Side-chain changes in a nanobody against HPr

A histidine that carries the phosphoryl group in bacterial sugar transport marks the binding site on our target, the phosphocarrier protein HPr from the Terrabacteria group. It sits in a loop, beside helices that mix nonpolar and charged side chains. All structures here are computed, and every effect on binding is a prediction rather than a measurement.

Target sequence: MLSQEVVIRNRSGLHARPAACFVEEAKRFQCDLSIDLEGRKGNCKSVISLLKLGINAGATVRIEAAGCDEEAALSGLIAVLNRLTANEGES

Starting nanobody: EVQLLESGGGEVQPGGSLRLSCAASGFTVSSSYMSWYRQAPGKQREWVSTIDPDGSTHYAESVKGRFTISRDNAKNTLYLQMSSLRAEDTAVYYCAKFDIYIDLTPSEQLDYWGQGTLVTVKP

Co-folded model of the target and the binder:
Amino acid sequence: MLSQEVVIRNRSGLHARPAACFVEEAKRFQCDLSIDLEGRKGNCKSVISLLKLGINAGATVRIEAAGCDEEAALSGLIAVLNRLTANEGES
Amino acid sequence: EVQLLESGGGEVQPGGSLRLSCAASGFTVSSSYMSWYRQAPGKQREWVSTIDPDGSTHYAESVKGRFTISRDNAKNTLYLQMSSLRAEDTAVYYCAKFDIYIDLTPSEQLDYWGQGTLVTVKP
């Protein structure tokens, strides 16, 4: 199992299209992927789970990956977050 | 061109009901994830409800049991039936469409928002 703290920097946070982009990347991997916001956990592979968390710009989240491709999954999700920031203007 | 036009907002007494409508054009509501969000003055936008393309419905805990999301495919319109309204439900309510197919080219817009409709629940 791997975990990493990340600050969500894109203007919209993980809502609407940014949430969908994050989830689609997560679905590419076999491992279990969870995201924690202030002790509340969500499933990285479920758009509705992310929406229920209410992850806004500036939030610090912990992404946990557990499984055979956990390193690639964590790296891939962080890359998506960086692309979301570049695309929405926190540049 | 995709457009979303909300209506049905207004002033209501606590315990009252309202039905919000979101008339859609440029796409078919049954083919997209359709959502309601709300934003109270001075607060961040809050997810309220979503209906999936397959018809499954989902609600924030704060509105579960009081609000019902639905759609009328013949009218290409999304609805939010609100009942047992409380002062904390006062907000501008937004209709949103988004698509989860992320392999699209960067030039394609995957999410759209309406202009909002104000709901005021009097104290």

Numbering runs sequentially along each chain, without an antibody scheme. At the start, the binder's framework Trp47 and CDR2 residues Thr50 and His58 gather around target Ile48. In its CDR3 loop, Phe98 lies against target Ala16, Val47 and Leu51, while Ile100 meets target Ala20.

Trial 1 makes I102P+Q109I in CDR3 and comes out ahead of the start in the prediction. Binder Gln109 has no stable partner, whereas isoleucine rests on target Arg17 and Pro18, whose carbon-rich portions plausibly suit it. Pro102 gives up contact with target Cys21 and Glu24 but forms a backbone hydrogen bond to Arg28. Either change could be responsible, and both are kept.

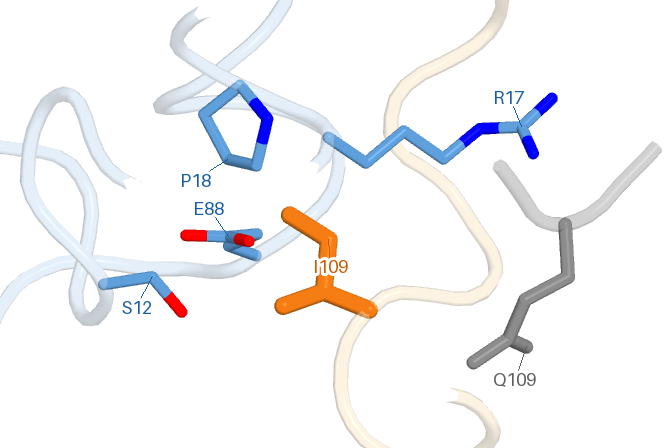
Q109I near target Arg17 and Pro18, with the old binder laid onto the new pose, the old side chain gray, the new one orange and target residues blue. These views use one predicted model apiece and draw its polar contacts as dashes; the description keeps to bonds found in a majority of the models.

Trial 2 adds I100R+D103E+L104W, and computed binding goes up. Binder Leu104 touches only target Cys21, but tryptophan's broad ring also reaches Val80 and Arg83. That is the likeliest benefit, since Arg100 loses the isoleucine's contacts with target Glu24 and Val47, and Glu103 finds no partner. All three mutations carry forward.

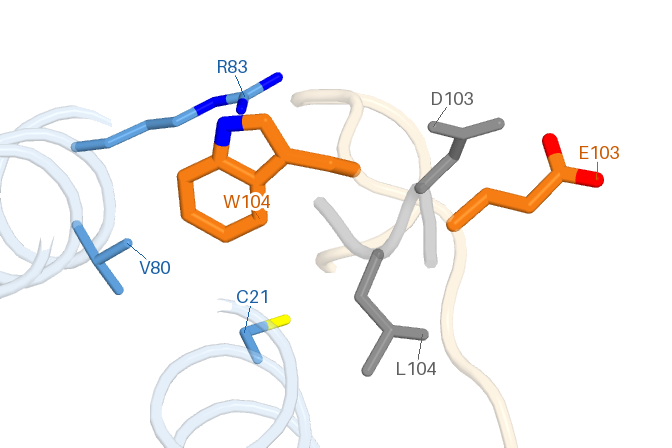
L104W and D103E with target Cys21, Val80 and Arg83, the old binder overlaid on the new pose.

In trial 3, R100M+E103D+P106A is predicted to strengthen binding. Flexible, nonpolar Met100 settles onto target Ala20, Val23 and Val47, a patch that offers little to a charged arginine. The restored Asp103 forms a salt bridge with target Arg28, while position 106 stays out of contact. The credit cannot be divided, and this becomes the best design so far.

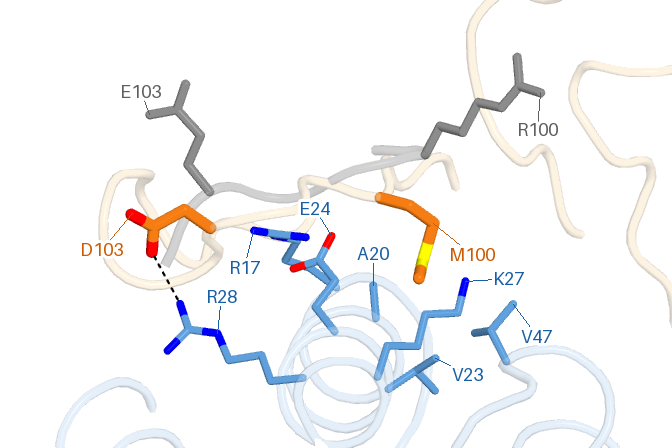
R100M and E103D with target Ala20, Val23, Arg28 and Val47.

With H58S+M100V+Y101S in trial 4, computed binding drops sharply. Binder Ser58 still meets target Ile48, but Val100 leaves the nonpolar patch for target Glu24, and Ser101 lacks the ring that lay on target Arg17. Valine's shorter reach may be a large part of the cost. The mutations are dropped.

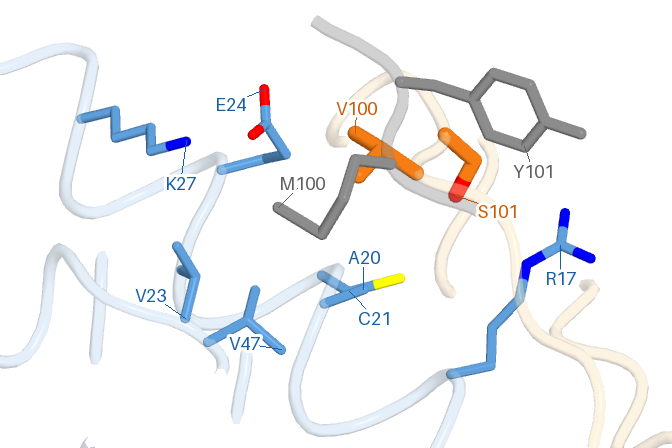
M100V and Y101S among target Arg17, Ala20, Val23, Glu24 and Val47.

Trial 5 tests W104K+S107Q+D111Y, and the predicted effect is strongly negative. In the best design so far, Trp104 spans target Cys21, Glu24, Glu25, Val80 and Arg83 and hydrogen-bonds to Glu25. Binder Ser107 and Asp111 both hydrogen-bond to target Arg17. The variant cannot be placed reliably on the target, so no new contacts explain the result, and it is set aside.

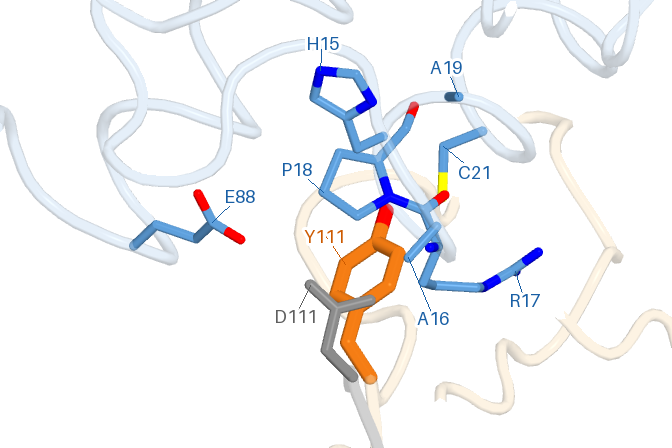
D111Y near target Ala16, Arg17 and Glu88, the variant laid onto the earlier design's pose.

Trial 6, D52E+M100F+W104M, falls far behind in the prediction. Met104 holds none of the tryptophan's contacts. Phe100 touches target Ala20 and Glu24 but misses Val23 and Val47, suggesting that shape matters here as well as hydrophobicity. Binder position 52 only grazes target Ile48 with either acid. None of these changes is kept.

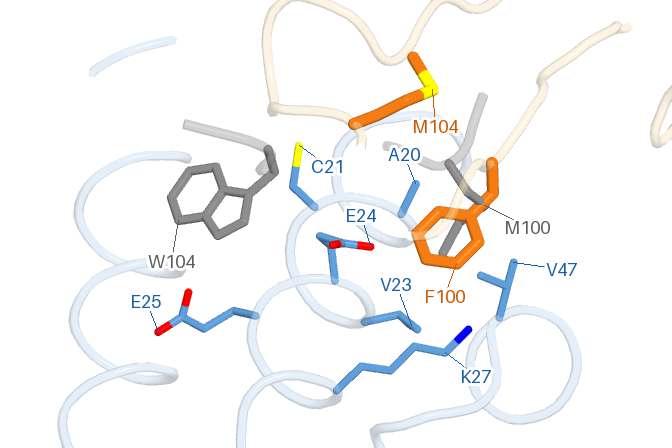
M100F and W104M with target Ala20, Cys21, Val23, Glu24 and Glu25.

Y33F+H58Q+D103L, in trial 7, is predicted to weaken binding greatly. Without its hydroxyl, binder residue 33 in CDR1 only brushes target Val47, while binder Gln58 maintains contact with target Ile48. Leu103 cannot form the salt bridge to target Arg28, and binder Asp99 and Tyr101 lose their backbone hydrogen bonds. The loop may be seated differently, and the variant is discarded.

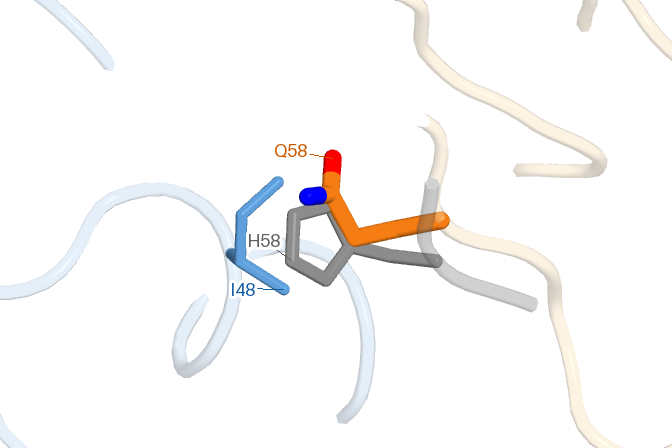
H58Q beside target Ile48.

Trial 8 introduces H58Y+D103R+W104L, and computed binding is about unchanged. Binder Tyr58 stays on target Ile48, and Arg103 replaces the salt bridge with a positive charge near target Arg28. Leu104 lies against target Arg17, Ala20, Cys21 and Glu24, while binder Ala106 picks up target Arg83 and Leu84. This repacking may offset the losses, so neither the bridge nor the tryptophan appears indispensable. The trial 3 design stays in place.

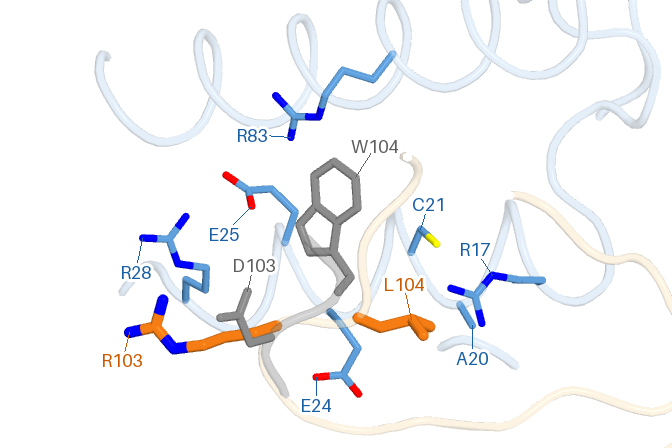
W104L and D103R with target Arg17, Cys21, Glu24 and Arg28.

For P102Y+W104Y+D111Q in trial 9, the predicted effect is large and negative. The mutations remove a rigid proline that skims target Arg28, the wide tryptophan ring, and an aspartate bonded to the backbone of target Arg17. The model offers no trustworthy arrangement of the complex, so the cause remains open. The set is not retained.

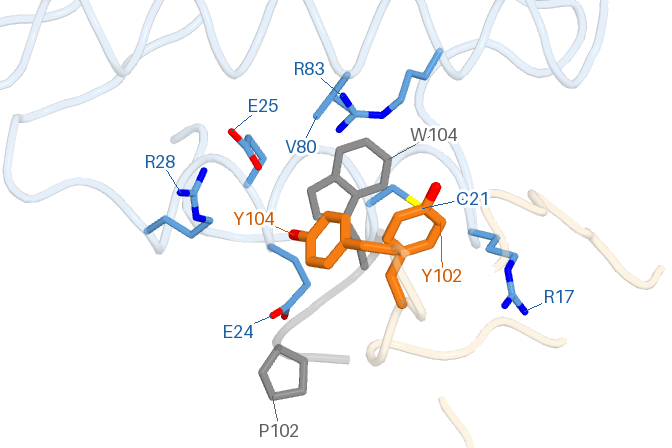
W104Y and P102Y with target Cys21, Glu25, Arg28 and Arg83.

Trial 10 pairs D99M+I109Y, and computed binding goes down steeply. Binder Ile109 sits against target Cys21 and Leu84, with a backbone hydrogen bond to Asn87. Tyrosine lies instead along target Arg17, Asn87 and Glu88, perhaps being too bulky for the original spot. Met99 also loses the backbone bond to target Arg17. Neither mutation is kept.

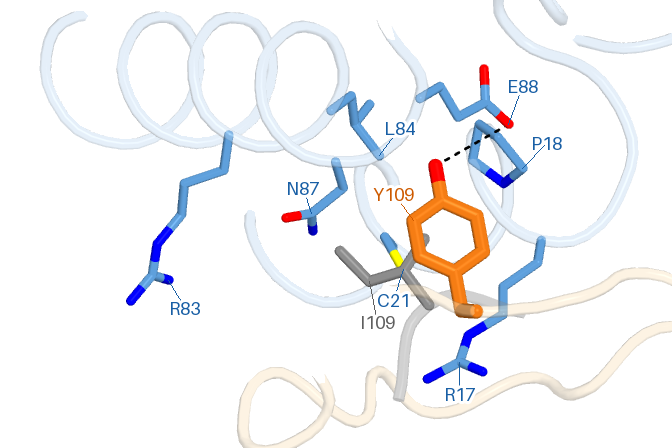
I109Y among target Arg17, Cys21, Leu84, Asn87 and Glu88.

In trial 11, H58Y+W104M comes out far behind in the prediction. Binder Tyr58 adds target Lys52 to its Ile48 contact, but Met104 merely skims target Glu24. Since H58Y is tolerated in trial 8, methionine is the likelier cause, possibly because its slender chain covers this surface poorly. The pair is dropped.

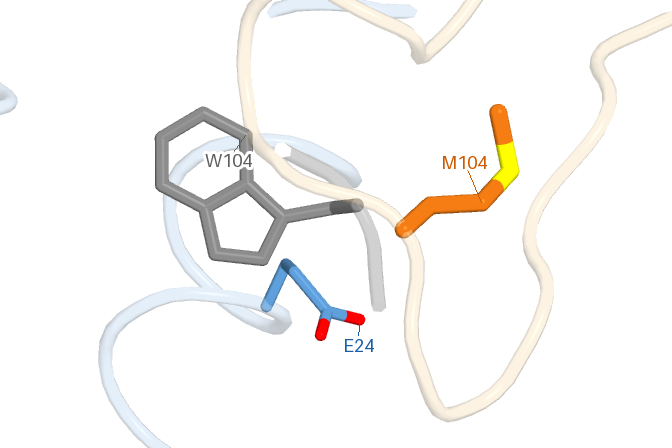
W104M near target Glu24, the old binder overlaid on the new pose.

Trial 12 makes P102G+W104M+L110K and is predicted to weaken binding. Met104 retains only target Cys21, and binder Ile109 loses target Leu84 and Asn87. Positions 102 and 110 make little contact before or after, although glycine may loosen the loop. The best design so far is unchanged.

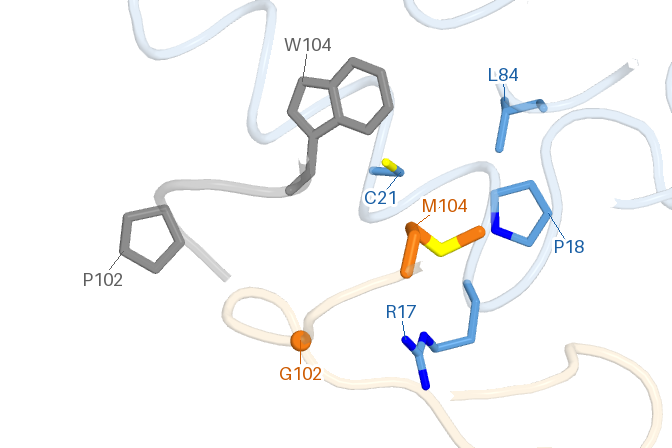
W104M and P102G with target Arg17, Cys21 and Leu84, the old binder overlaid on the new pose.

Y101S+L110K, in trial 13, comes out roughly level in the prediction. Ser101 gives up the tyrosine's contact with target Arg17 and its backbone bond to Glu24, and binder Ser107 also releases target Arg17. Lys110, like leucine, hardly reaches the target. These interactions appear dispensable here, but with no gain the pair is not adopted.

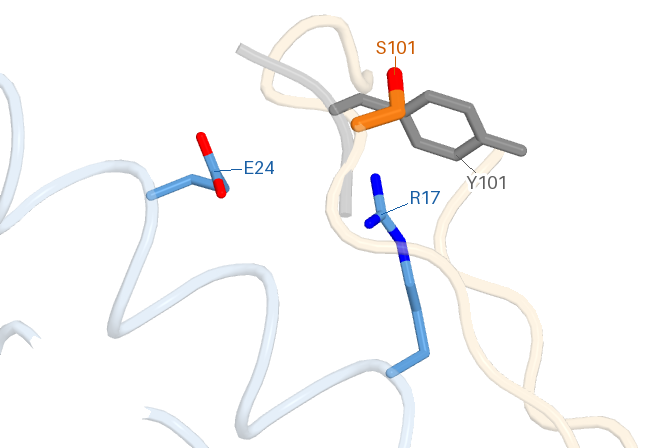
Y101S beside target Arg17 and Glu24.

Trial 14 combines F98Y+Y101S+W104M, and computed binding falls a long way. Tyr98 keeps target Ala16 and Arg17 but loses Ala20, Val47 and Leu51, a nonpolar surface probably ill suited to a hydroxyl. Met104 reaches only target Cys21 and Leu84, while Ser101 makes a backbone bond to target Arg17. Trial 13 points suspicion toward positions 98 and 104, and the variant is set aside.

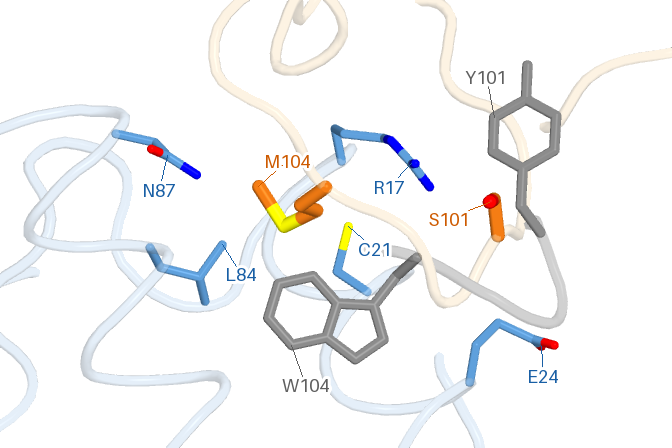
W104M and Y101S with target Arg17, Cys21 and Leu84, the old binder overlaid on the new pose.

The predicted effect of D99N+L110G, in trial 15, is negative. Asn99 loses the backbone bond to target Arg17, Gly110 makes no lasting contact, and binder Ile109 leaves target Cys21. Trial 8 loses the same backbone bond without a net cost, so the missing charge or glycine's flexibility may matter more. Both mutations are dropped.

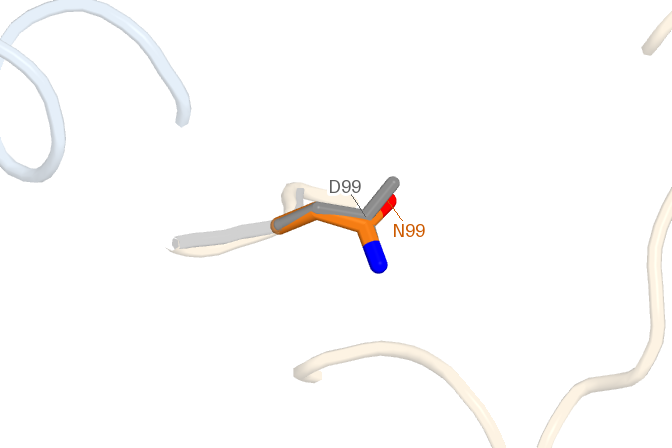
D99N, with no target residue close enough to be drawn.

Trial 16, D52Y+S107Q+I109Q, is predicted to weaken binding substantially. Binder Tyr52 gains contact with target Ile48, but Gln107 loses the serine's hydrogen bond to target Arg17, and polar Gln109 leaves target Cys21, Leu84 and Asn87. Together with trial 10, this suggests that position 109 prefers a compact nonpolar side chain. The changes are not kept.

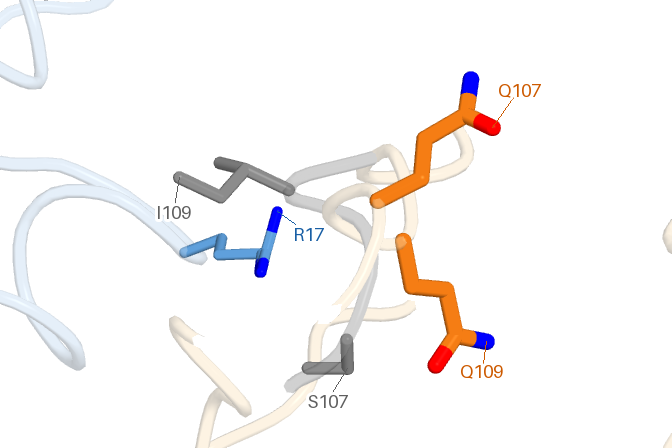
I109Q and S107Q near target Arg17, the old binder overlaid on the new pose.

With H58Y+M100L+Y101S in trial 17, computed binding goes down. Leu100 holds target Ala20 and Val47 but trades Val23 for Glu24. Binder Tyr58 stays on target Ile48, Ser101 loses target Arg17, and binder Trp104, Ser107 and Ile109 lose hydrogen bonds. H58Y and Y101S each appear in a neutral variant, so branched leucine may fit less well than methionine. This set is also dropped.

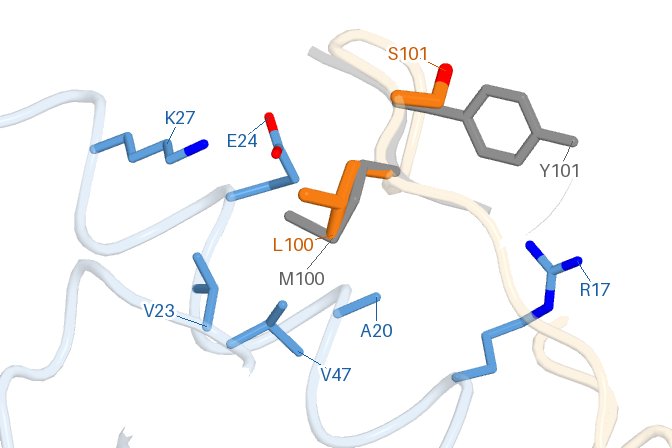
M100L and Y101S among target Arg17, Ala20, Val23, Glu24 and Val47.

The best design overall is that of trial 3. It differs from the start by I100M+I102P+L104W+P106A+Q109I and is predicted to bind far better, with a confidently modeled interface.

Final nanobody: EVQLLESGGGEVQPGGSLRLSCAASGFTVSSSYMSWYRQAPGKQREWVSTIDPDGSTHYAESVKGRFTISRDNAKNTLYLQMSSLRAEDTAVYYCAKFDMYPDWTASEILDYWGQGTLVTVKP

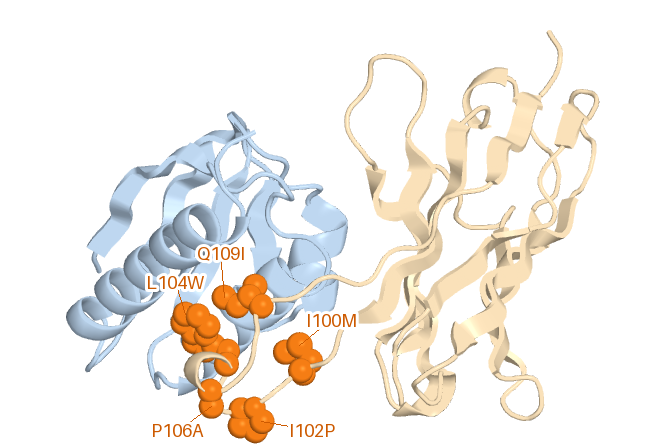
The final complex, with the target pale blue, the binder pale orange and the side chains that differ from the start as orange spheres.

Against this target, the predictions favor a CDR3 that covers the nonpolar parts of the helices with closely fitting side chains. That means phenylalanine at 98 over target Ala16, Val47 and Leu51, methionine at 100 reaching target Ala20, Val23 and Val47, tryptophan at 104 spanning target Cys21, Val80 and Arg83, and isoleucine at 109 against target Cys21 and Leu84. Around them, binder Tyr37 hydrogen-bonds to target His15, and binder Trp47, Thr50 and His58 cover the region of target Ile48, Leu51 and Lys52.

The predictions also lean toward keeping binder Asp99 and Pro102, while Tyr101, Leu110 and the Asp103 salt bridge are replaceable in some combinations. They disfavor a hydroxyl on the ring at 98, charged, branched or aromatic residues at 100, and tyrosine or glutamine at 109. At 104, every methionine variant falls behind, and leucine holds level in a variant where the loop repacks. Because the mutations come in groups, each of these preferences is an inference from the pattern across trials.